On the type IV pilus biogenesis/stability protein PilW of Plesiomonas, the surface in question is a patch of helices and loops at the C-terminal end of the sequence below, which may be one domain of the protein. The binder is an antibody Fv. Every structure and every verdict on binding here is computed, not measured.

Target: MGLCAMRAGKTQEAEGYLIRALKHEPAKGSRLMLLADNELKSGNRAQAQFMLATYDRVLPPSADSLWMHIRLAKINNQYSALNQYGQQLAREYPQSQRYQQFLANEY

Starting Fv: VH: QVQLVQSGAEVKKPGASVKVSCKASGYTFTNNLIHWVRQAPGQGLEWMGYIIPKIDYTKYHQNFKDRVTMTRDTSISTAYMELSRLRSDDTAVYYCARSSVRKDSGLFIDYWGQGTTVTVSS VL: DIVMSQSPSSLSASVGDRVTITCKSSQSLINSDNGKDLLAWYQQKPGKSPKLLIYWASNLASGVPDRFSGSGSGTDFTLTISSLQPEDFATYYCQQVSNGYTFGQGTKLEIK

The predicted pose of the binder on its target:
């Protein structure tokens, strides 16, 4: 529902739907981050940034959301932010697959 | 092949500091963790902490956090451990050790330096 | 801090014996990401650096003979040597990597 509105280019309505969906079912946060990663792989950086920003407004950091921050920071040449998110991933999710991917430079 | 080569033996007086180096070769230094582990004579292994060279992030065991500093120089693939306010019970062999980043190995320690003997005596 | 307790502290055995060493953690070592245990075993010979034997509680490290095996889950773990060889006389350590990287106190395996 919220994701369909985003594809239709109705960003403010899409944000509203997505926020309500995430508040109602927080487990959708992982799915949202998977979809954001797919948008980034497709070259849709602005869409991926929007999805991540919406996630952050509703949900606490996760290994997947920190991973998206790292990937976007790399693309945007924001190396200080990349390092800070990497440190947060290391501190909070040291046993996650995303942390291992970060160490291996897979971003 | 992976190799960790440590600096030579040290003799120190109580109250002094010691800094041990660990030079890595045979792998990408910034893709792995470096741990420091010590072993007092006739005793077991004691984990002191690690550094993540990629991001200059350290985690220390609570027993050492007030006296230990772990650093690195990525340009020469070298990690350092400095222990201050030395006591006689800090006499030990100090090891650096690498954690693998291989997905199937997790972050378990897979290679060890040769050890550096530090003797603290008056 | 996660406390690791090994048993026994020392052990005498003969070549060919089956040897069992146990390790108990004060907290579960199950990794929530993959359901595997964050537990390793190391072998250390006198005057030498430790050597990784087992990771993920039961996975044999490269070059380690298959007479070594690891078992257990959660808080209770076992290292087994099925038929002891002369080169196996050493000290063995378990290690948790769940929160920090703390070791058990060690088990010294001696020739009878």
């Amino acid at each position: 529902m919220g994701l369909c509105a985003m594809r239709a280019g109705k960003t403010q309505e899409a944000e509203g739907y997505l926020i309500r969906a995430l508040k109602h079912e927080p487990a959708k946060g992982s799915r949202l981050m998977l979809l954001a990663d797919n948008e980034l792989k497709s070259g849709n950086r602005a869409q991926a940034q929007f999805m991540l920003a919406t996630y952050d407004r509703v949900l606490p950091p996760s290994a997947d959301s920190l991973w998206m921050h790292i990937r976007l920071a790399k693309i945007n040449n924001q190396y200080s932010a990349l390092n800070q998110y990497g440190q947060q991933l290391a501190r909070e999710y040291p046993q996650s697959q995303r942390y291992q991917q970060f160490l291996a430079n897979e971003y | 092949q992976v190799q960790l080569v440590q600096s030579g033996a040290e003799v120190k007086k109580p109250g002094a500091s010691v800094k041990v180096s660990c030079k890595a070769s045979g792998y990408t230094f910034t893709n792995n963790l470096i741990h420091w582990v010590r072993q007092a004579p006739g005793q077991g292994l004691e984990w002191m902490g690690y550094i993540i060279p990629k991001i200059d992030y350290t985690k220390y065991h609570q027993n050492f956090k007030d006296r230990v500093t772990m650093t690195r120089d990525t340009s020469i693939s070298t990690a350092y451990m400095e222990l201050s306010r030395l006591r006689s019970d800090d006499t030990a062999v100090y090891y650096c050790a690498r954690s693998s980043v291989r997905k199937d190995s997790g972050l378990f320690i897979d290679y060890w330096g040769q050890g550096t003997t530090v003797t603290v005596s008056s | 801090d996660i406390v690791m307790s090994q048993s026994p502290s020392s052990l005498s055995a003969s070549v060919g014996d089956r040897v069992t060493i146990t390790c108990k953690s004060s907290q579960s070592l199950i990794n929530s990401d993959n359901g595997k245990d964050l537990l390793a075993w190391y072998q250390q010979k006198p005057g030498k650096s430790p050597k990784l034997l087992i990771y993920w509680a039961s996975n044999l490290a490269s070059g380690v003979p298959d007479r070594f095996s690891g078992s257990g889950s959660g808080t209770d773990f076992t290292l087994t040597i099925s038929s002891l060889q002369p080169e196996d006389f050493a000290t063995y350590y378990c290690q948790q990597v769940s929160n920090g990287y703390t070791f058990g106190q060690g088990t010294k395996l001696e020739i009878k």

Binder residues are marked heavy or light and numbered sequentially along each chain, not by an antibody scheme. Each mutant is built on the best design so far, the incumbent, and compared with it. The starting Fv has no reliably modelled position on the target.

Heavy Ile52→Met versus the incumbent: the predicted advantage goes to the incumbent. A branched side chain in CDR-H2 becomes longer and more flexible, but neither design docks convincingly, so contacts cannot explain the loss.

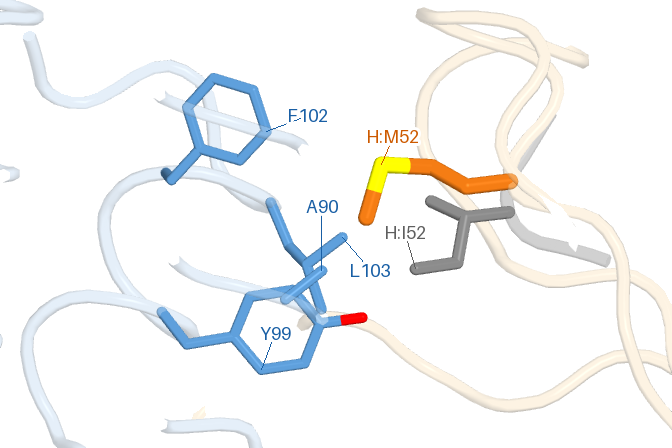
Heavy Ile52→Met near target Ala90, Tyr99, Phe102 and Leu103, with the old side chain gray, the new one orange and target residues blue. Throughout, dashed lines are the polar contacts of just the one model drawn; the text goes by what most predictions agree on, which may be fewer bonds.

Predicted engagement of the target by the heavy Tyr57→Trp/light Asn31→His mutant wanes. Both side chains grow, one in CDR-H2 and one in CDR-L1. The pose remains uncertain, and neither replacement can be singled out.

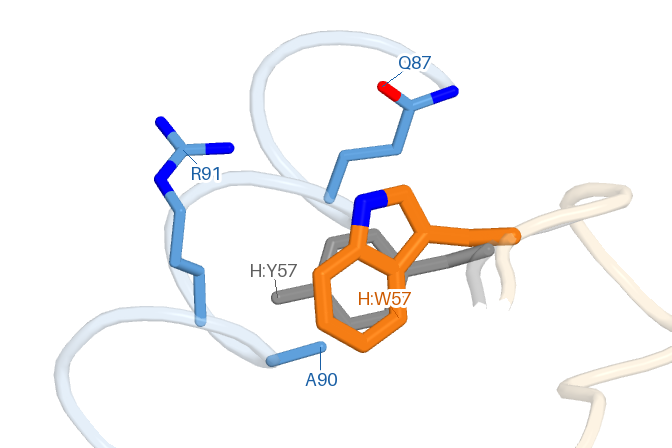
Heavy Tyr57→Trp beside target Gln87, Ala90 and Arg91.

Grafting light Ser98→Asp onto the incumbent probably loosens its modelled grip. The replacement puts a negative charge in CDR-L3, with no dependable structure to show what that charge meets.

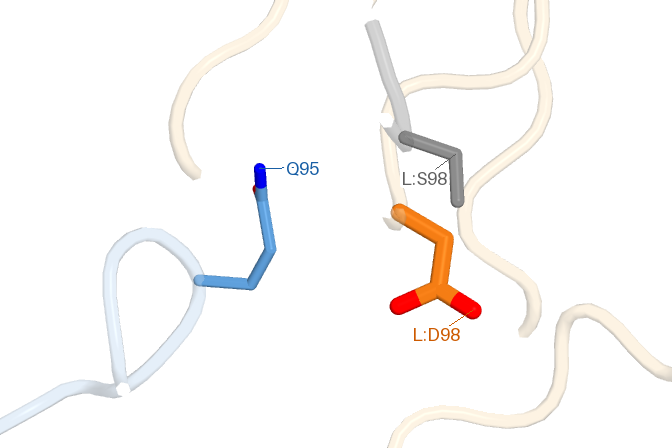
Light Ser98→Asp with target Gln95.

Relative to the incumbent, heavy Ile55→Asn/heavy Leu107→Val weakens the predicted association. Both replacements remove hydrocarbon surface, from CDR-H2 and CDR-H3 respectively. Having less to bury could be the cost, although the placement is too uncertain to tell.

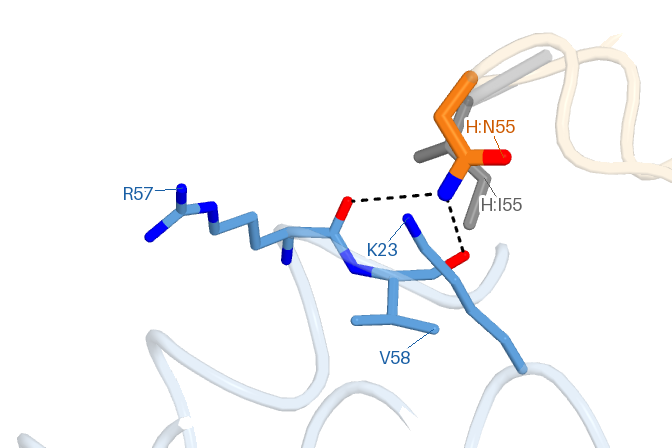
Heavy Ile55→Asn, with the old binder laid onto the new pose, near target Lys23, Arg57 and Val58.

Light Val97→Asn versus the incumbent: a large predicted advantage to the mutant, which becomes the new incumbent. The Fv now takes a well-defined position, yet the new CDR-L3 asparagine makes no consistent contact with the target. The benefit may be indirect, since exchanging a branched hydrophobic side chain for a polar amide can change the shape a loop prefers.

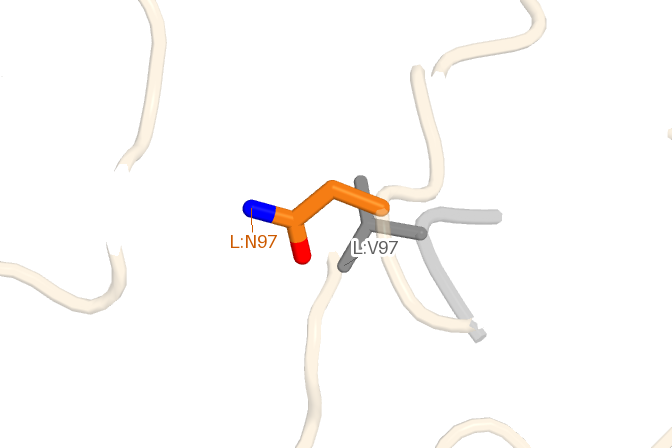
Light Val97→Asn, with no target residue close enough to be drawn.

With heavy Leu33→Phe/light Asp33→Tyr, computed engagement falls sharply. In the incumbent, heavy Leu33 rests against target Leu103, while light Asp33 lies against target Ser96 and hydrogen-bonds to the backbone of target Gln97. The mutant has no trustworthy pose. An aromatic ring may be too bulky at either site, or at both.

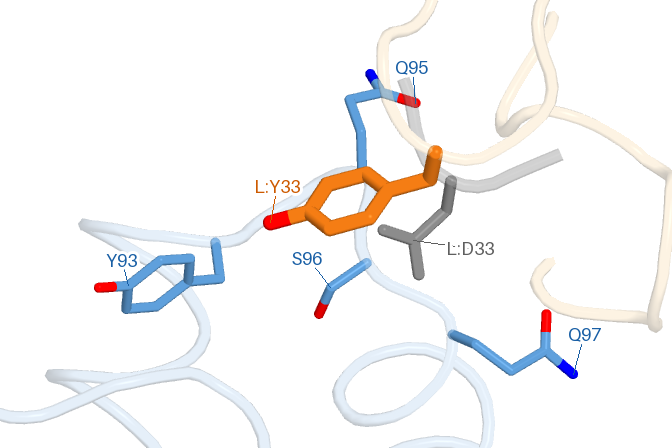
Light Asp33→Tyr among target Tyr93, Gln95, Ser96 and Gln97.

Grafting heavy Ser105→Tyr/light Asp33→Glu onto the incumbent improves its predicted grip, and both replacements are carried forward. Light Glu33 keeps the aspartate's contact with target Ser96 and its bond to the target Gln97 backbone, as suits another carboxylate able to accept a hydrogen bond. Heavy Ser105 only grazes target Gln100, and the tyrosine finds no lasting partner. These contacts neither explain the gain nor assign it to one replacement.

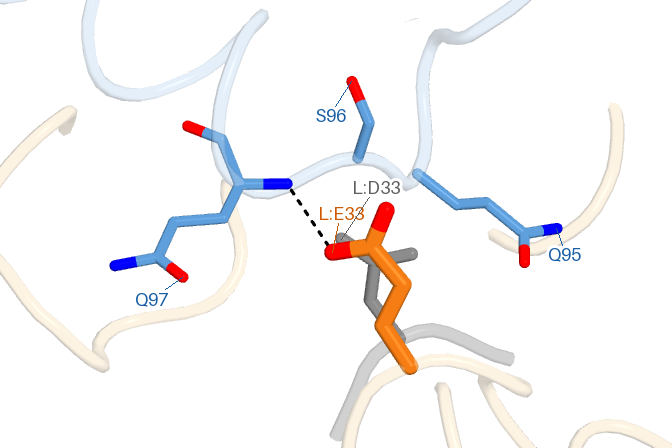
Light Asp33→Glu beside target Gln95, Ser96 and Gln97.

Relative to this incumbent, heavy Lys54→Tyr/light Glu33→His greatly weakens the modelled association. Heavy Lys54 lies along target Phe102 and Leu103 and hydrogen-bonds to the target at Asn105 and the backbone of Phe102. The mutant gives up both this lysine and the light-chain carboxylate at target Gln97, and it no longer docks reliably. Either loss could matter.

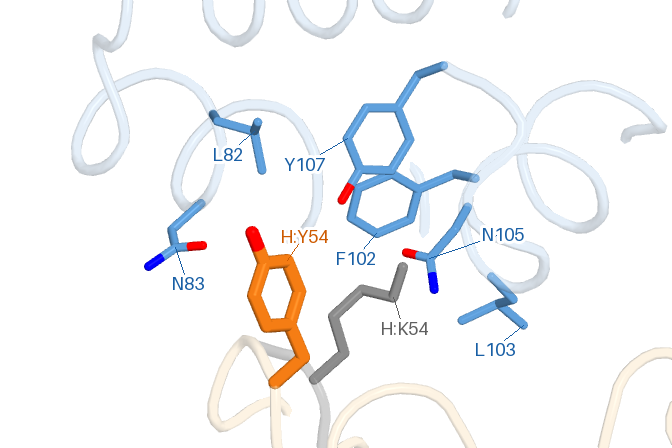
Heavy Lys54→Tyr with target Leu82, Asn83, Phe102, Leu103, Asn105 and Tyr107.

Predicted engagement by the heavy Lys54→Ser mutant declines. Serine merely brushes target Asn83, and the lysine's packing and hydrogen bonds are gone. A new contact between heavy Ile52 and target Leu103 does not make up the difference. Serine is polar too, but presumably too short to reach the lysine's partners.

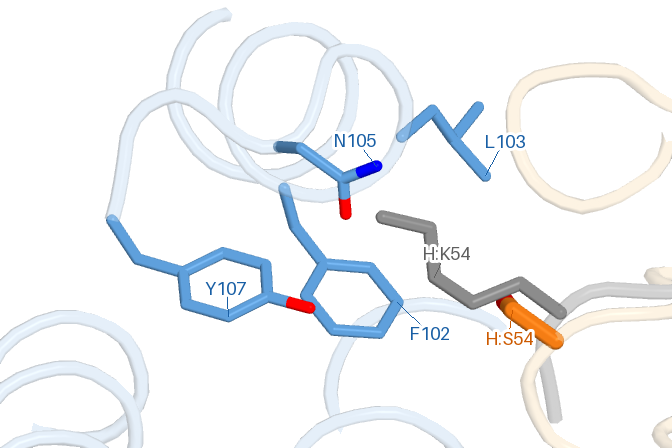
Heavy Lys54→Ser near target Phe102, Leu103, Asn105 and Tyr107.

Adding heavy Asp56→Tyr/light Asn31→Phe to the incumbent loosens its computed grip severely. Heavy Asp56 has only a glancing contact with target Gln87, whereas light Asn31 hydrogen-bonds to the backbone of target Gln95. A phenylalanine side chain cannot make that bond, which may be why the pose becomes uncertain, though the new heavy-chain tyrosine could also contribute.

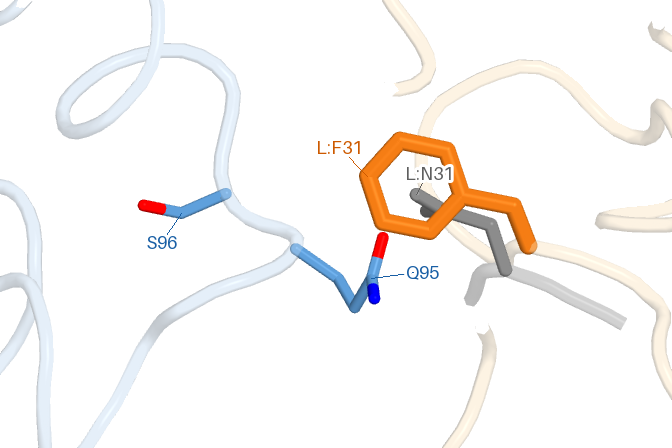
Light Asn31→Phe beside target Gln95 and Ser96.

Heavy Lys54→Pro/heavy Ile55→Tyr versus the incumbent: the prediction favors the incumbent by a wide margin. Heavy Ile55 ordinarily nestles against target Asn83, Gln87 and Phe102, with its backbone hydrogen-bonded to that glutamine. The mutant cannot be placed with confidence. Proline removes the lysine's amine and constrains the backbone, while tyrosine needs more room than isoleucine, so either might unseat CDR-H2.

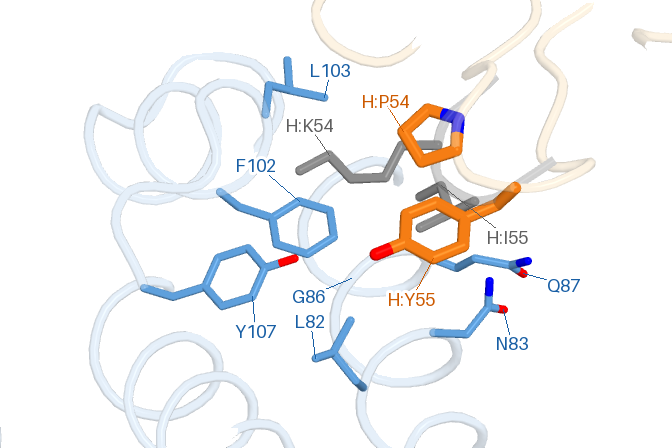
Heavy Lys54→Pro/heavy Ile55→Tyr laid onto the earlier design's pose, with target residues including Asn83, Gln87, Phe102 and Leu103.

Modelled engagement by the heavy Lys54→Tyr/heavy Tyr57→Phe mutant drops steeply. Heavy Phe57 preserves the tyrosine's contacts with target Gln87, Ala90 and Arg91. Heavy Tyr54 leans on target Leu82 and Phe102 and bonds to target Tyr107, but the lysine's hydrogen bonds disappear, and heavy Val101 parts from target Ala104. Suspicion therefore falls on heavy position 54, where new contacts need not be worth as much as the old ones.

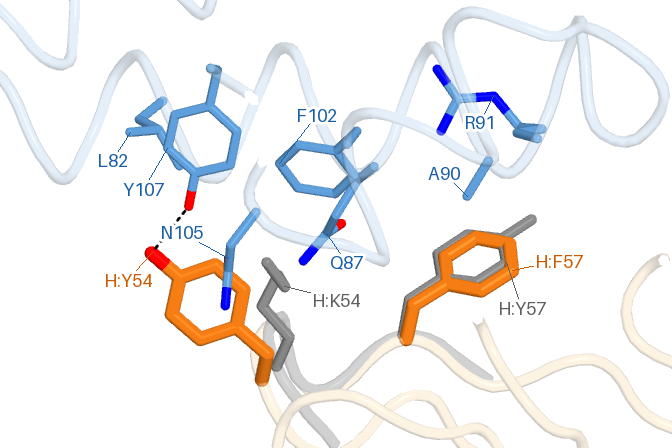
Heavy Lys54→Tyr/heavy Tyr57→Phe with target Leu82, Gln87, Ala90, Arg91, Phe102, Asn105 and Tyr107.

Grafting heavy Lys54→Leu/heavy Gly106→His onto the incumbent greatly loosens its predicted grip, and no clear pose emerges. Leucine offers hydrocarbon like the lysine's stem, but no hydrogen-bonding tip. Heavy Gly106, which just skims target Gln100, may also give CDR-H3 a flexibility that histidine lacks. The two effects cannot be separated.

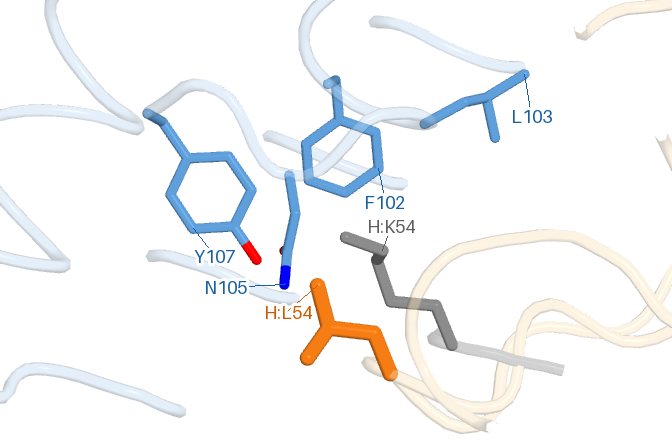
Heavy Lys54→Leu near target Phe102, Leu103, Asn105 and Tyr107.

Relative to the incumbent, heavy Tyr57→Leu leaves the predicted association about the same and is not kept. Leucine retains target Arg91 but lets go of target Gln87 and Ala90. Nearby, heavy Lys54 gains contact with target Tyr107 and loses its bond to the target Phe102 backbone, while heavy Ile55 leaves target Asn83. The tie suggests that an aromatic ring is dispensable at heavy position 57, and that not every lost contact carries a net cost.

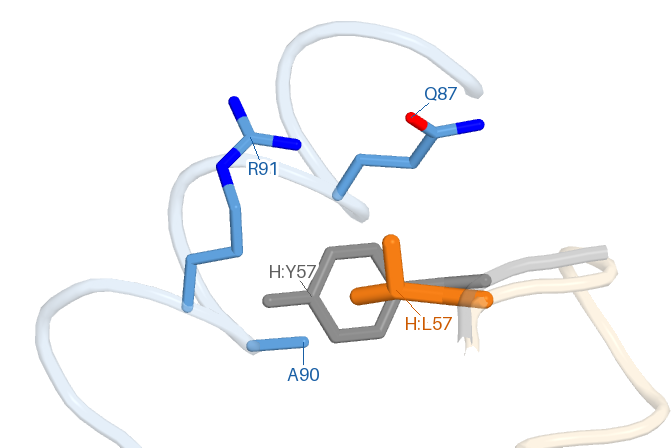
Heavy Tyr57→Leu beside target Gln87, Ala90 and Arg91.

Heavy Leu33→Phe/heavy Lys54→Arg versus the incumbent: a large computed advantage to the incumbent. Both original residues touch target Leu103, and with the replacements the docking becomes unreliable. Hydrophobicity is conserved at one site and positive charge at the other, so size or shape is the likelier problem, perhaps through crowding around that target leucine.

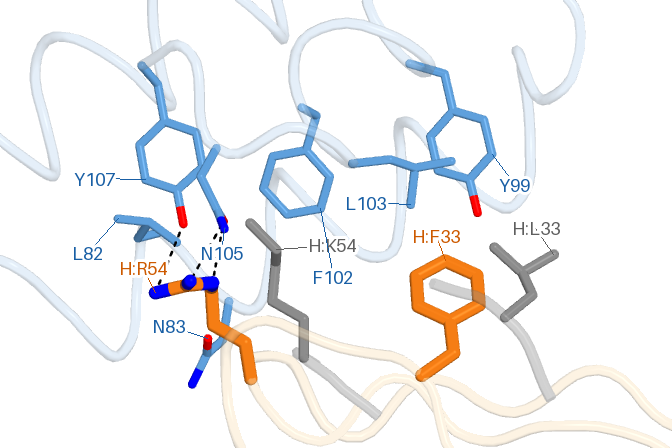
Heavy Leu33→Phe/heavy Lys54→Arg with target residues including Tyr99, Phe102, Leu103 and Asn105.

With heavy Lys54→Tyr alone, predicted engagement wanes drastically. The lysine's hold on target Phe102, Leu103 and Asn105 gives way to an ill-defined pose. This replacement is thus sufficient for a large loss, and could account for both paired mutants that contain it. Since serine costs less, a rigid ring probably adds a poor fit to the loss of the lysine's bonds.

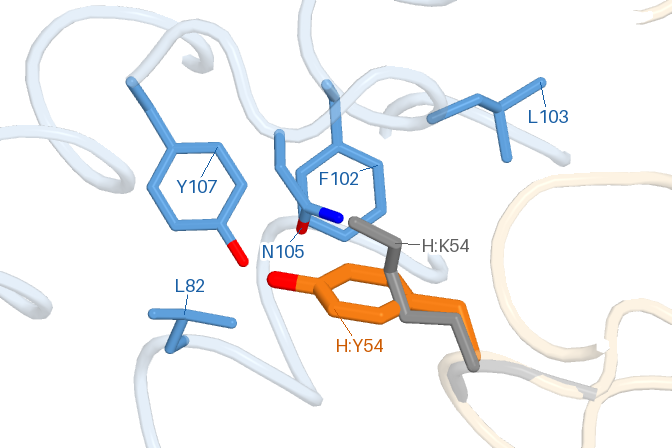
Heavy Lys54→Tyr laid onto the earlier design's pose, near target Leu82, Phe102, Leu103, Asn105 and Tyr107.

Grafting heavy Asn31→Val/heavy Ile52→Asp onto the incumbent greatly improves its predicted grip, and both replacements are kept. Where heavy Ile52 simply rests against target Tyr99, aspartate forms a hydrogen bond, a natural pairing of carboxylate and phenolic hydroxyl. Heavy Val31 gives up the asparagine's bond to target Asn105 and only lightly meets target Leu103, Ala104 and Asn105.

The surrounding interface shifts too. Heavy Lys103 gains a salt bridge to target Glu106, heavy Leu33 reaches target Tyr99, and light Glu33 settles against target Gln97. Meanwhile heavy Leu107 leaves target Tyr99 and Leu103, and the light Ser98 backbone loses its bond to target Gln95. The gain may come from this wider rearrangement, and neither replacement can take sole credit.

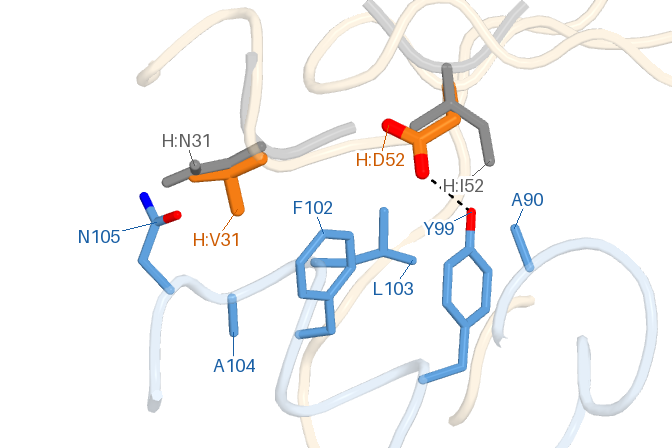
Heavy Asn31→Val/heavy Ile52→Asp with target Ala90, Tyr99, Phe102, Leu103, Ala104 and Asn105.

This mutant is the best of the series and is predicted to bind far better than the starting Fv. It carries heavy Asn31→Val/heavy Ile52→Asp/heavy Ser105→Tyr/light Asp33→Glu/light Val97→Asn.

Final Fv: VH: QVQLVQSGAEVKKPGASVKVSCKASGYTFTVNLIHWVRQAPGQGLEWMGYIDPKIDYTKYHQNFKDRVTMTRDTSISTAYMELSRLRSDDTAVYYCARSSVRKDYGLFIDYWGQGTTVTVSS VL: DIVMSQSPSSLSASVGDRVTITCKSSQSLINSENGKDLLAWYQQKPGKSPKLLIYWASNLASGVPDRFSGSGSGTDFTLTISSLQPEDFATYYCQQNSNGYTFGQGTKLEIK

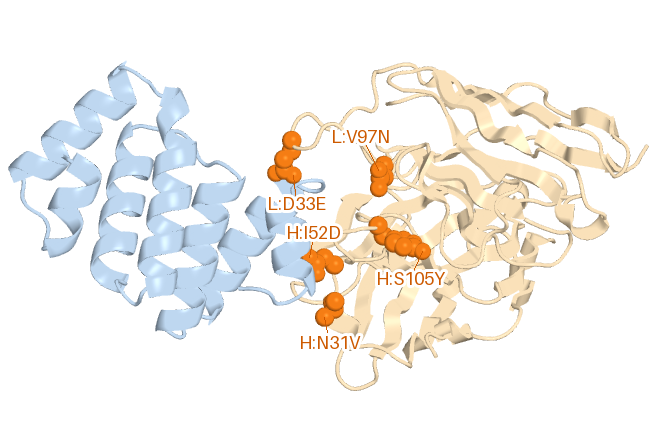
The whole final complex, with the target pale blue, the binder pale orange and side chains that differ from the start as orange spheres.

Against this target, the predictions favor a heavy chain that combines aliphatic packing with well-placed polar groups. The clearest preference is for lysine at heavy 54, whose slender stem and amine tip suit target Phe102, Leu103 and Asn105. Around it, heavy Leu33 covers target Tyr99 and Leu103, heavy Val101 meets target Leu103 and Ala104, and heavy Ile55 fits against target Asn83, Gly86, Gln87 and Phe102. Heavy Asp52, favored together with heavy Val31, bonds to target Tyr99. Heavy Lys103 pairs with target Glu106, while heavy Leu107 and the heavy Arg102 backbone hold target Gln100. At heavy 57, beside target Arg91, tyrosine and leucine serve about equally.

In the light chain, the predictions favor mostly polar partners for target Gln95 through Gln97. An acidic residue at light 33 bonds to the target Gln97 backbone. Light Asn31, light Tyr101 and the light Asn97 backbone bond to target Gln95, with light Leu38 alongside. Asparagine is strongly preferred to valine at light 97, possibly for the sake of loop shape.

Above all, the predictions argue against shortening heavy Lys54 or exchanging it for a ring. They also disfavor aromatic side chains at heavy 33 and 55 and at light 31 and 33, although that evidence comes only from paired replacements.